The target is an anti-sigma factor antagonist from Actinomycetota.

Target sequence: MKDRIAEFAFEREGDVLVAKLAGEIDGSNASELRVALAERFPSAASALVLDLSEVAYLDSAGIQLLFGLGRRLAARRQAIRLVVPEGALVRRVLELCAVEAVAPIDGDLGDSLRALASPSN

Starting nanobody binder, numbered sequentially along the chain: QVQLVESGGGLVQPGGSLRLSCAASGFDDDSIAINWYRQVPGQGLEWVTSILGNSPLGYADSVKGRFTVSRDNPKSTVSLQMNSLKPEDTGVYYCMAFDIDSPGDRHWGQGTQVTVSS

Predicted complex (target, then binder):
């Protein structure tokens, strides 16, 4: 294993897939994450919550993966939400690049699940 | 010293095209995000698109399918190709740059005017 370790944990909440990521996500493991998501996120699923609360670092490859994923799901009318705690460095980067154009950000997992369960009026 | 200079603005008829450039000196790393914003009269500052390294990250809904951002490696120049222009696209276009490892250190250009008028 490389000196960087990324961990992916998956859990289903009905038609919502929750993917919890931890560690550092970079070019060495970004394609592994893409494959793992493709294997677990069928085209019929309604939503993905990508929980970044334990992600210590994203490099340019990791950030590109997130935006590409958001664009792909939006094109298929599948919802995506990101969990990124307030104050996290990665949150500032994502906001400056307008990540909410492809995926809304929530401060914790509960907020994301509530948003997906209670369609906006 | 980091400096950004936008160019390529001008007057164009509806349906026409323009290509804006953002020349970024002092940047030479794939970790640099270049962002296009515009100030449209009567509206606040609007995000248009971002590119990280050579990869476009996304586009505002109002410009999708009409605008394309790209980077000219190795020249450290980012281009915004604007097609099918509408009067609503009139405004001052700014580029803004930051390093993803130091997002608090943001750099803005002075802007270039785009006017779409019959």
């Amino acid at each position: 294993m490389k000196d960087r370790i990324a961990e992916f944990a998956f859990e289903r909440e009905g038609d919502v897939l929750v993917a919890k990521l931890a560690g550092e996500i970079d070019g060495s493991n970004a394609s592994e994450l893409r494959v793992a998501l493709a294997e677990r996120f069928p085209s019929a699923a309604s939503a993905l919550v990508l929980d970044l609360s334990e992600v210590a670092y994203l490099d340019s490859a990791g950030i590109q993966l997130l935006f590409g994923l958001g664009r792909r799901l939006a094109a298929r009318r599948q919802a995506i939400r990101l969990v990124v705690p307030e104050g996290a460095l990665v949150r500032r980067v994502l906001e400056l690049c307008a990540v909410e154009a492809v995926a809304p950000i929530d401060g914790d997992l509960g907020d994301s699940l509530r948003a997906l369960a209670s369609p906006s009026n | 010293q980091v400096q950004l200079v936008e160019s390529g603005g001008g007057l164009v008829q509806p349906g026409g095209s323009l290509r804006l450039s953002c020349a970024a000196s002092g940047f030479d790393d794939d970790s640099i995000a270049i962002n296009w914003y515009r100030q449209v009269p009567g509206q606040g500052l609007e995000w248009v698109t971002s590119i990280l390294g050579n990869s476009p990250l996304g586009y505002a809904d109002s410009v999708k399918g009409r605008f394309t951002v790209s980077r000219d490696n190795p020249k450290s120049t980012v281009s915004l190709q604007m097609n099918s222009l509408k009067p609503e696209d009139t405004g001052v276009y700014y580029c803004m740059a930051f390093d993803i490892d130091s997002p608090g250190d943001r750099h803005w250009g002075q802007g270039t005017q785009v006017t779409v008028s019959s």

Nothing here was measured in an experiment: all structures and effects on binding are computational predictions.

## Mutant 1

Binder Leu57, in the CDR2 loop, packs against target Gln64, Phe67 and Cys97. In CDR3, Phe98 contacts target Val93, Leu96 and Cys97, and Ile100 contacts target Asp59, Ser60, Ile63 and Val93. What does L57D/F98H/I100W do?

Prediction: The mutant is a far poorer predicted binder than the start, with no reliable pose. Putting charged or polar groups against a largely nonpolar surface may be costly, as may tryptophan's bulk.

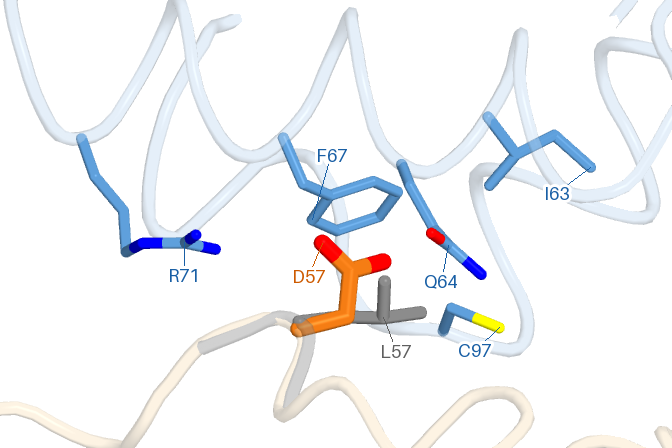
L57D, laid onto the earlier pose near target Gln64, Phe67 and Cys97, with the old side chain gray, the new one orange and target residues blue. These views use one predicted model apiece and draw its polar contacts as dashes; a bond that most other predictions lack is treated as absent in the text.

## Mutant 2

Binder Ala33, in CDR1, grazes target Cys97. Binder Leu52 rests on target Ser60 and Ile63, and Leu57 on Phe67 and its neighbors. How does A33V/L52I/L57F fare?

Prediction: It is a much poorer predicted binder, and its placement is uncertain. All the substitutions stay hydrophobic, which suggests that shape matters too.

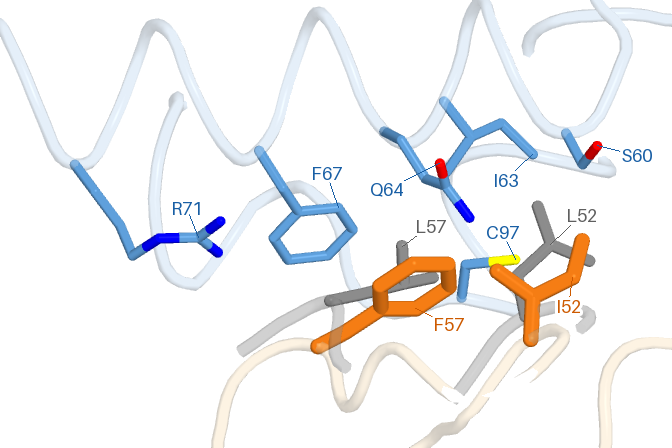
L57F and L52I near target Ser60, Ile63, Gln64 and Phe67.

## Mutant 3

In CDR2, Ser50 touches target Cys97, Leu52 touches target Ser60 and Ile63, and Ser55 hydrogen-bonds to target Gln64. The binder's Pro56 backbone bonds to target Arg71. What follows from S50M/L52S/S55T/P56Q?

Prediction: A far poorer predicted binder results, without a dependable pose. Serine at 52 may give up useful nonpolar packing, though any of the substitutions could contribute.

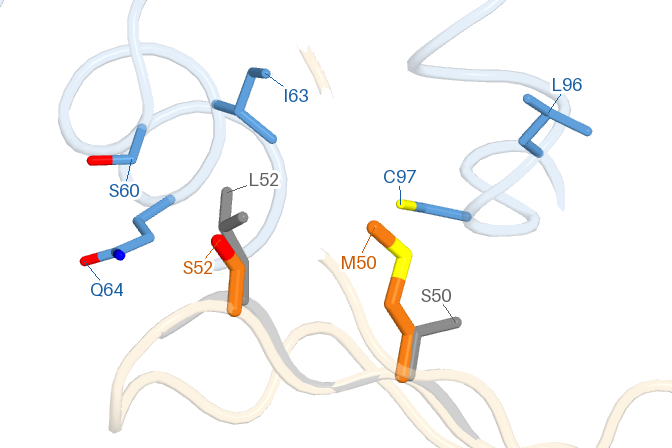
L52S and S50M, laid onto the earlier pose near target Ser60, Ile63 and Cys97.

## Mutant 4

Binder Pro56 makes its backbone hydrogen bond to target Arg71, while Ile100 lies between target Ile63 and Val93. What about P56F/I100V?

Prediction: This is a much poorer predicted binder that finds no convincing pose. Valine shortens the side chain and phenylalanine frees a constrained backbone, but their effects cannot be separated.

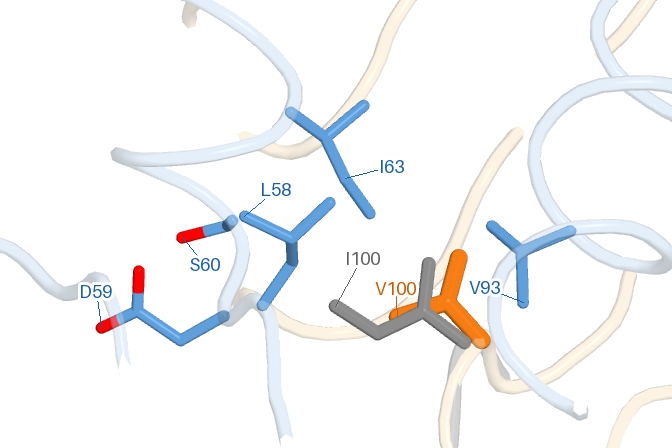
I100V, laid onto the earlier pose near target Asp59, Ile63 and Val93.

## Mutant 5

Binder Ser50, Leu52 and Ser55 meet target Cys97, Ile63 and Gln64 respectively, and Gly58 brushes target Arg71. What is the effect of S50F/L52I/S55P/G58P?

Prediction: The mutant is a far poorer predicted binder, with an unresolved interface. The new prolines restrict the backbone and may distort CDR2.

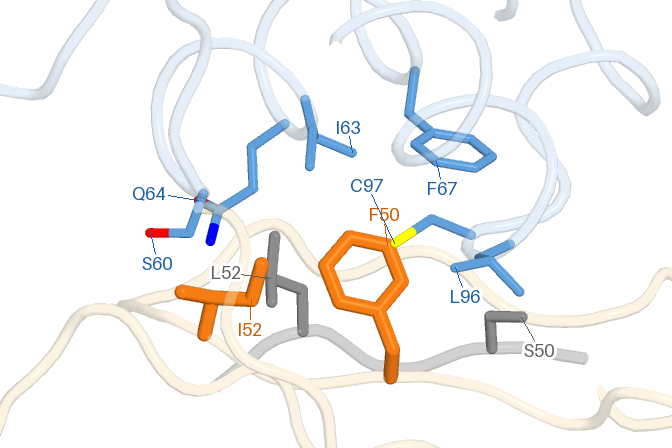
L52I and S50F near target Ile63, Gln64 and Cys97.

## Mutant 6

Binder Leu57 and Phe98 both reach target Cys97, the first also touching Phe67 and the second Val93 and Leu96. How does L57T/F98L compare?

Prediction: It is a much poorer predicted binder, and no pose is trustworthy. Both side chains shrink, possibly leaving the hydrophobic patch less well covered.

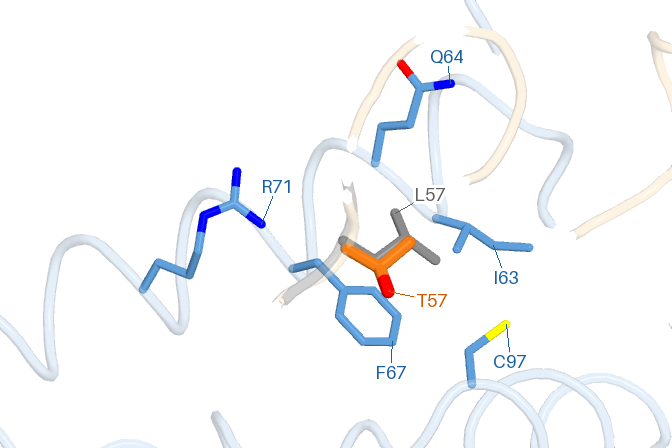
L57T, laid onto the earlier pose near target Gln64, Phe67 and Cys97.

## Mutant 7

Binder Ser50 sits against target Cys97, beside the ring of Phe98 on target Val93 and Leu96. What does S50G/F98M do?

Prediction: It gives a far poorer predicted binder with no settled placement. Flexible methionine may be a weak stand-in for a flat ring, and glycine may loosen the strand.

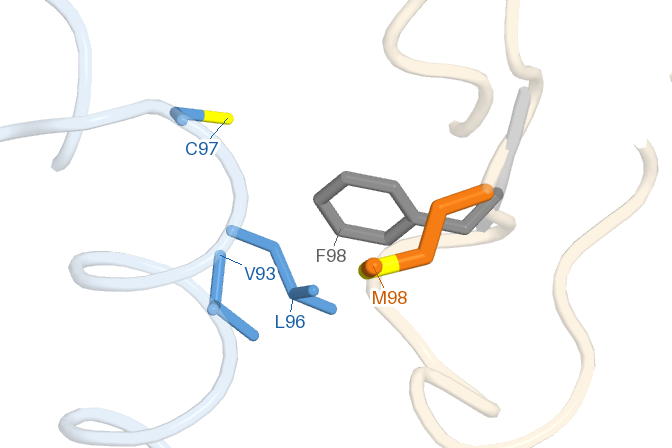
F98M, laid onto the earlier pose near target Val93, Leu96 and Cys97.

## Mutant 8

Binder Asn35 lightly touches target Leu96 and Cys97, and binder Met96 just reaches target Leu96. What happens with N35G/M96V?

Prediction: The result is a much poorer predicted binder, lacking a reliable pose. Such faint contacts do not explain the drop; these residues may support the binder's own loops.

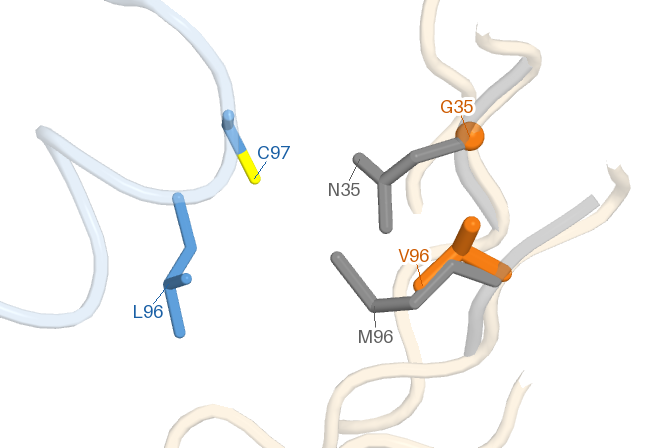
N35G and M96V near target Leu96 and Cys97.

## Mutant 9

Binder Ser50, Leu57 and Phe98 surround target Cys97, while Pro103 rests on target Leu89, Arg92 and Val93. How does S50F/L57I/F98I/P103L fare?

Prediction: It is a far poorer predicted binder, with no clear docking position. Reshaping so much of the hydrophobic surface plausibly spoils the fit.

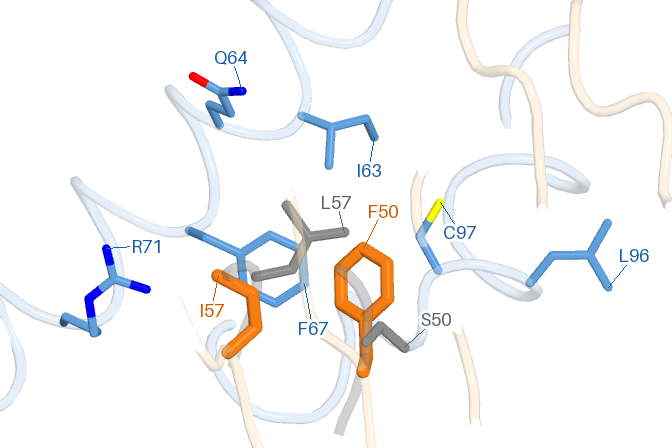
L57I and S50F near target Phe67, Leu96 and Cys97.

## Mutant 10

Binder Leu52 packs on target Ser60 and Ile63, and Ser55 hydrogen-bonds to target Gln64. What comes of L52Q/S55F?

Prediction: A much poorer predicted binder emerges, its pose in doubt. The swap may mismatch both sites, putting an amide by a nonpolar side chain and a ring by a polar one.

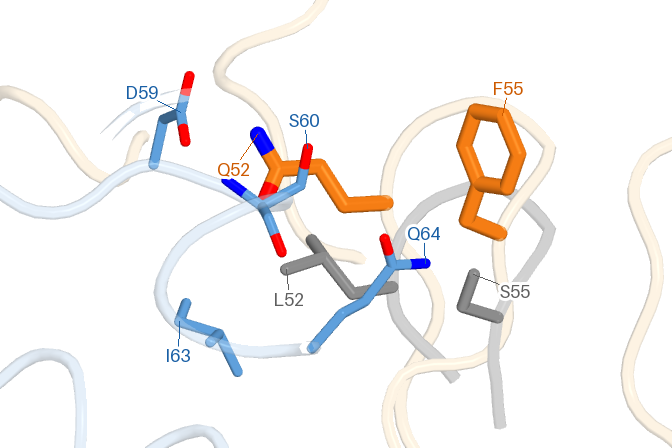
L52Q and S55F near target Ser60, Ile63 and Gln64.

## Mutant 11

Binder Ala33 grazes target Cys97, Ser55 bonds to target Gln64, and Leu57 lies against target Phe67 and Cys97. What does A33L/S55D/L57F do?

Prediction: The mutant is a far poorer predicted binder and cannot be placed reliably. As in mutant 2, positions 33 and 57 both grow, perhaps crowding target Cys97.

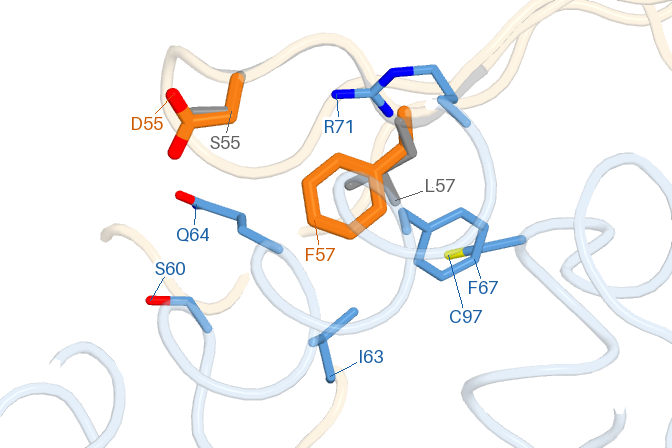
L57F and S55D, laid onto the earlier pose near target Ser60, Gln64 and Phe67.

## Mutant 12

Binder Ser50, Leu57 and Phe98 all contact target Cys97. What is the effect of S50F/L57F/F98Y?

Prediction: It is a much poorer predicted binder, with no credible pose. Added rings and a hydroxyl may exceed the room available.

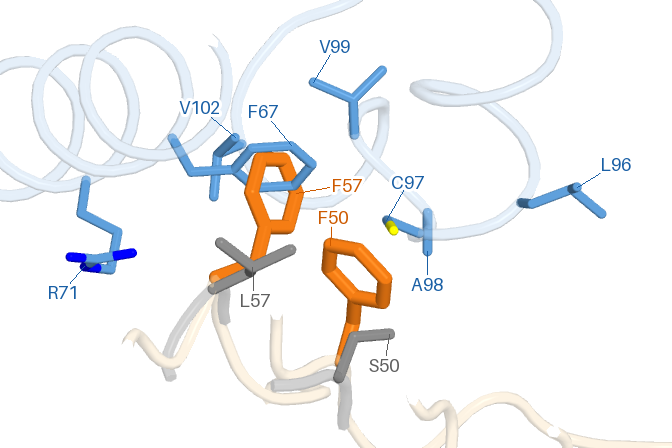
L57F and S50F, laid onto the earlier pose near target Phe67, Leu96 and Cys97.

## Mutant 13

Binder Leu52 and Ile100 both touch target Ser60 and Ile63, and Ser55 bonds to target Gln64. How does L52I/S55N/I100N compare?

Prediction: This is a far poorer predicted binder whose interface is uncertain. Asparagine at 100 may be too polar for its surroundings, although the other substitutions could share the blame.

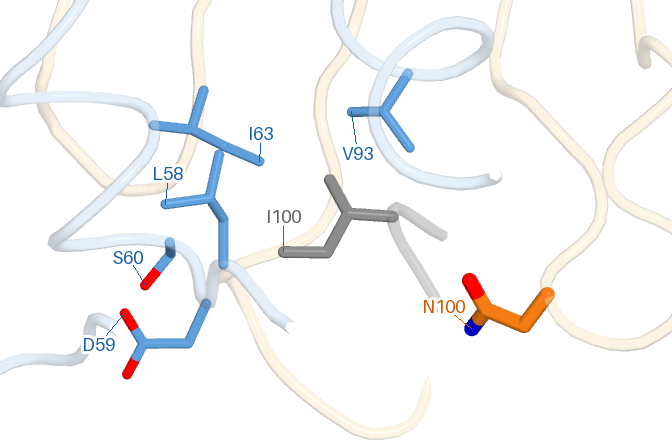
I100N, laid onto the earlier pose near target Asp59, Ile63 and Val93.

## Mutant 14

Binder Leu52 and Ile100 flank target Ile63, the Pro56 backbone bonds to target Arg71, and Asp99 has no lasting target contact. What follows from L52F/P56S/D99L/I100L?

Prediction: It yields a much poorer predicted binder without a dependable pose. The contacts offer no clear explanation.

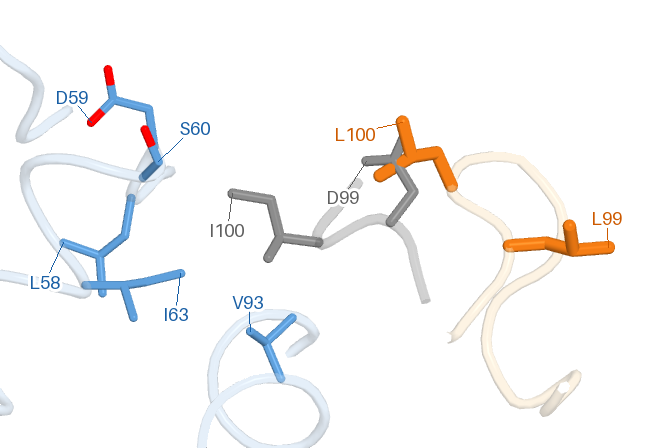
I100L and D99L, laid onto the earlier pose near target Asp59, Ser60 and Ile63.

## Mutant 15

Binder Leu52, Ser55, Pro56 and Leu57 line the target helix from Ser60 to Arg71. What does L52F/S55G/P56S/L57T do?

Prediction: It is a far poorer predicted binder, and its placement is unreliable. Gaining glycine while losing proline may loosen CDR2, and threonine offers less packing surface. The start remains the best design so far.

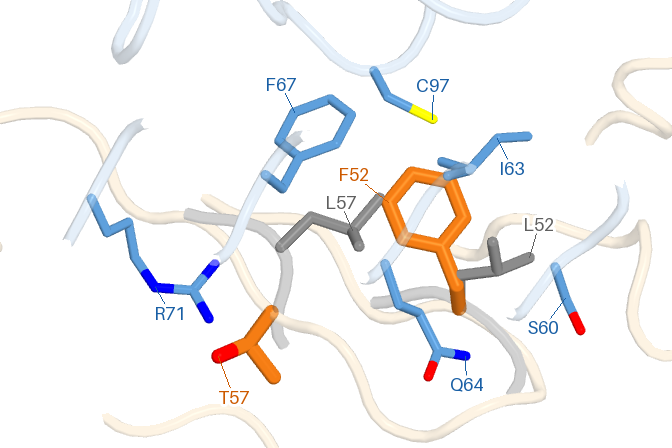
L52F and L57T, laid onto the earlier pose near target Ile63, Gln64 and Phe67.

## Mutant 16

Binder Gly58 brushes target Arg71, Ile100 contacts target Asp59, Ser60, Ile63 and Val93, and Asp101 hydrogen-bonds to target Tyr57. How does G58N/I100L/D101R fare?

Prediction: The mutant is a better predicted binder and becomes the best design so far. Binder Asn58 packs on target Phe67, Leu100 keeps only target Asp59, and Arg101 lies against target Tyr57. Binder Leu57 gains target Ile63, while the Trp47 contact with target Ala101 and the Pro56 bond to target Arg71 disappear.

Asparagine supplies surface that glycine lacks, and arginine stacks well on aromatic rings and may suit nearby target Asp59. Either could help, but neither is tested alone.

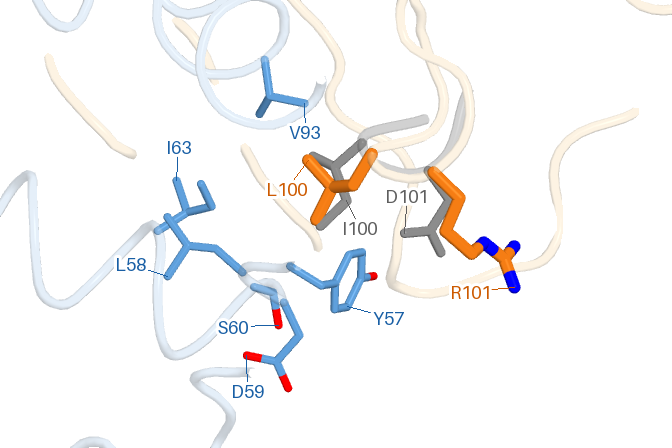
I100L and D101R near target Tyr57, Asp59 and Ser60.

## Mutant 17

In the design carrying G58N/I100L/D101R, binder Leu52 packs on target Ser60 and Ile63, and Ser55 bonds to target Gln64. What happens on adding L52V/S55D?

Prediction: This is a better predicted binder, and both substitutions are kept. Binder Val52 touches only target Ser60, to which Asp55 now hydrogen-bonds. Binder Trp47 gains target Cys97 and the Pro56 backbone bonds to target Gln64, while the Leu57 backbone releases target Arg71.

CDR2 appears to shift along the helix, perhaps because a carboxylate is a good acceptor for the serine hydroxyl. S55D also appears in mutant 11, so its value probably depends on its neighbors.

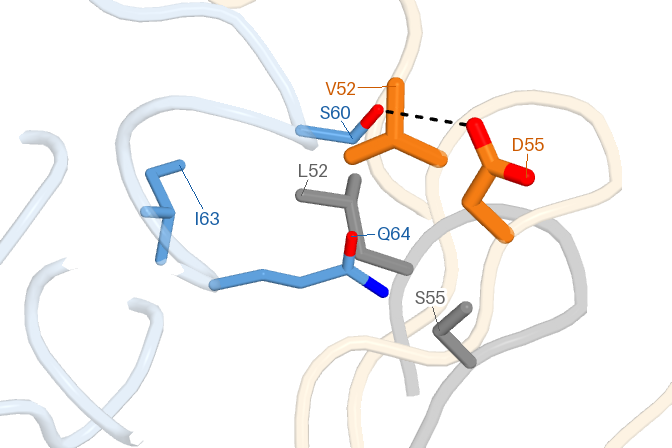
L52V and S55D near target Ser60, Ile63 and Gln64.

## Mutant 18

In the best design so far, binder Val52 touches target Ser60 and the Pro56 backbone bonds to target Gln64. Binder Asn54 and Asp99 have no lasting contacts. What does V52F/N54D/P56S/D99L do?

Prediction: It is a better predicted binder and is carried forward. Binder Phe52 spans target Ser60, Ile63 and Cys97, Asp54 hydrogen-bonds to target Ser60, and Ser56 packs on target Gln64. Leu99 still makes no steady contact. Binder Asn58 gains a bond to target Gln64, Trp47 trades target Cys97 for Phe67, and Leu57 leaves target Ile63 and Cys97.

The ring at 52 seems to take over the packing of Leu57. Yet Phe52, Ser56 and Leu99 all occur in mutant 14, so any benefit likely needs Asp54 or the substitutions already kept.

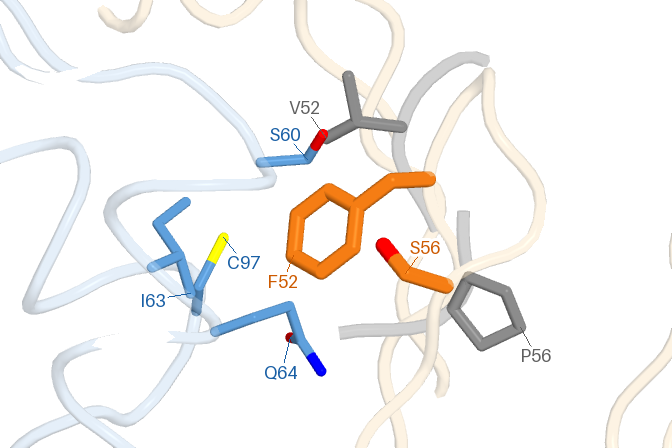
V52F and P56S near target Ser60, Ile63, Gln64 and Cys97.

## Mutant 19

Binder Asp54 bonds to target Ser60, and Arg101 lies on target Tyr57. Binder Arg106 packs on target Leu96, close to the like charge of target Arg92. What is the effect of D54H/R101T/R106F?

Prediction: Against mutant 18, it is a far poorer predicted binder with no reliable pose, so the substitutions are dropped. Any relief of charge repulsion may be outweighed by disturbing the contacts with target Ser60 and Tyr57.

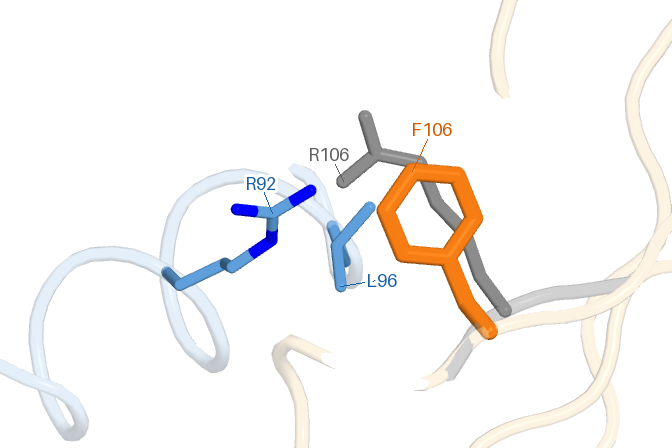
R106F near target Arg92 and Leu96.

## What the target wants

Mutant 18 is the best design overall, a far better predicted binder than the start, with a confidently modelled interface. It carries L52F/N54D/S55D/P56S/G58N/D99L/I100L/D101R.

Final sequence: QVQLVESGGGLVQPGGSLRLSCAASGFDDDSIAINWYRQVPGQGLEWVTSIFGDDSLNYADSVKGRFTVSRDNPKSTVSLQMNSLKPEDTGVYYCMAFLLRSPGDRHWGQGTQVTVSS

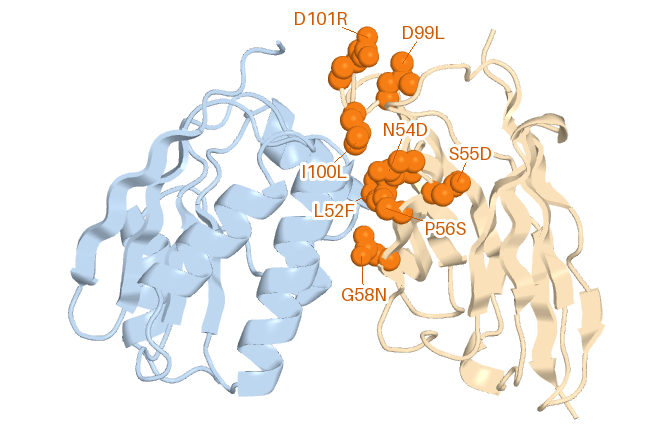
The final complex, with the target pale blue, the binder pale orange and side chains that differ from the start as orange spheres.

The predictions favor a closely fitted hydrophobic center. Binder Phe52 covers target Ile63 and Cys97, Phe98 covers target Val93, Leu96 and Cys97, and Pro103 rests on target Leu89, Arg92 and Val93. From the framework, Trp47 meets target Phe67 and Ala98, and Tyr37 hydrogen-bonds to the backbone of target Leu96.

Around that center, they favor compact polar side chains in CDR2: aspartate at 54 for target Ser60, and serine at 56 and asparagine at 58 for target Gln64. The backbones of binder Leu57 and Tyr59 bond to target Gln64 and Arg71. In CDR3, leucine at 100 and arginine at 101 suit the target loop holding Asp59 and Tyr57.

The predictions argue against crowding target Cys97, adding prolines to CDR2, or replacing binder Ser50, Leu57 or Phe98. Every mutant that does so is a far poorer predicted binder, though none isolates a single substitution. Several residues of the final design also appear in poorer mutants, so the predictions favor the combination and do not establish any substitution on its own.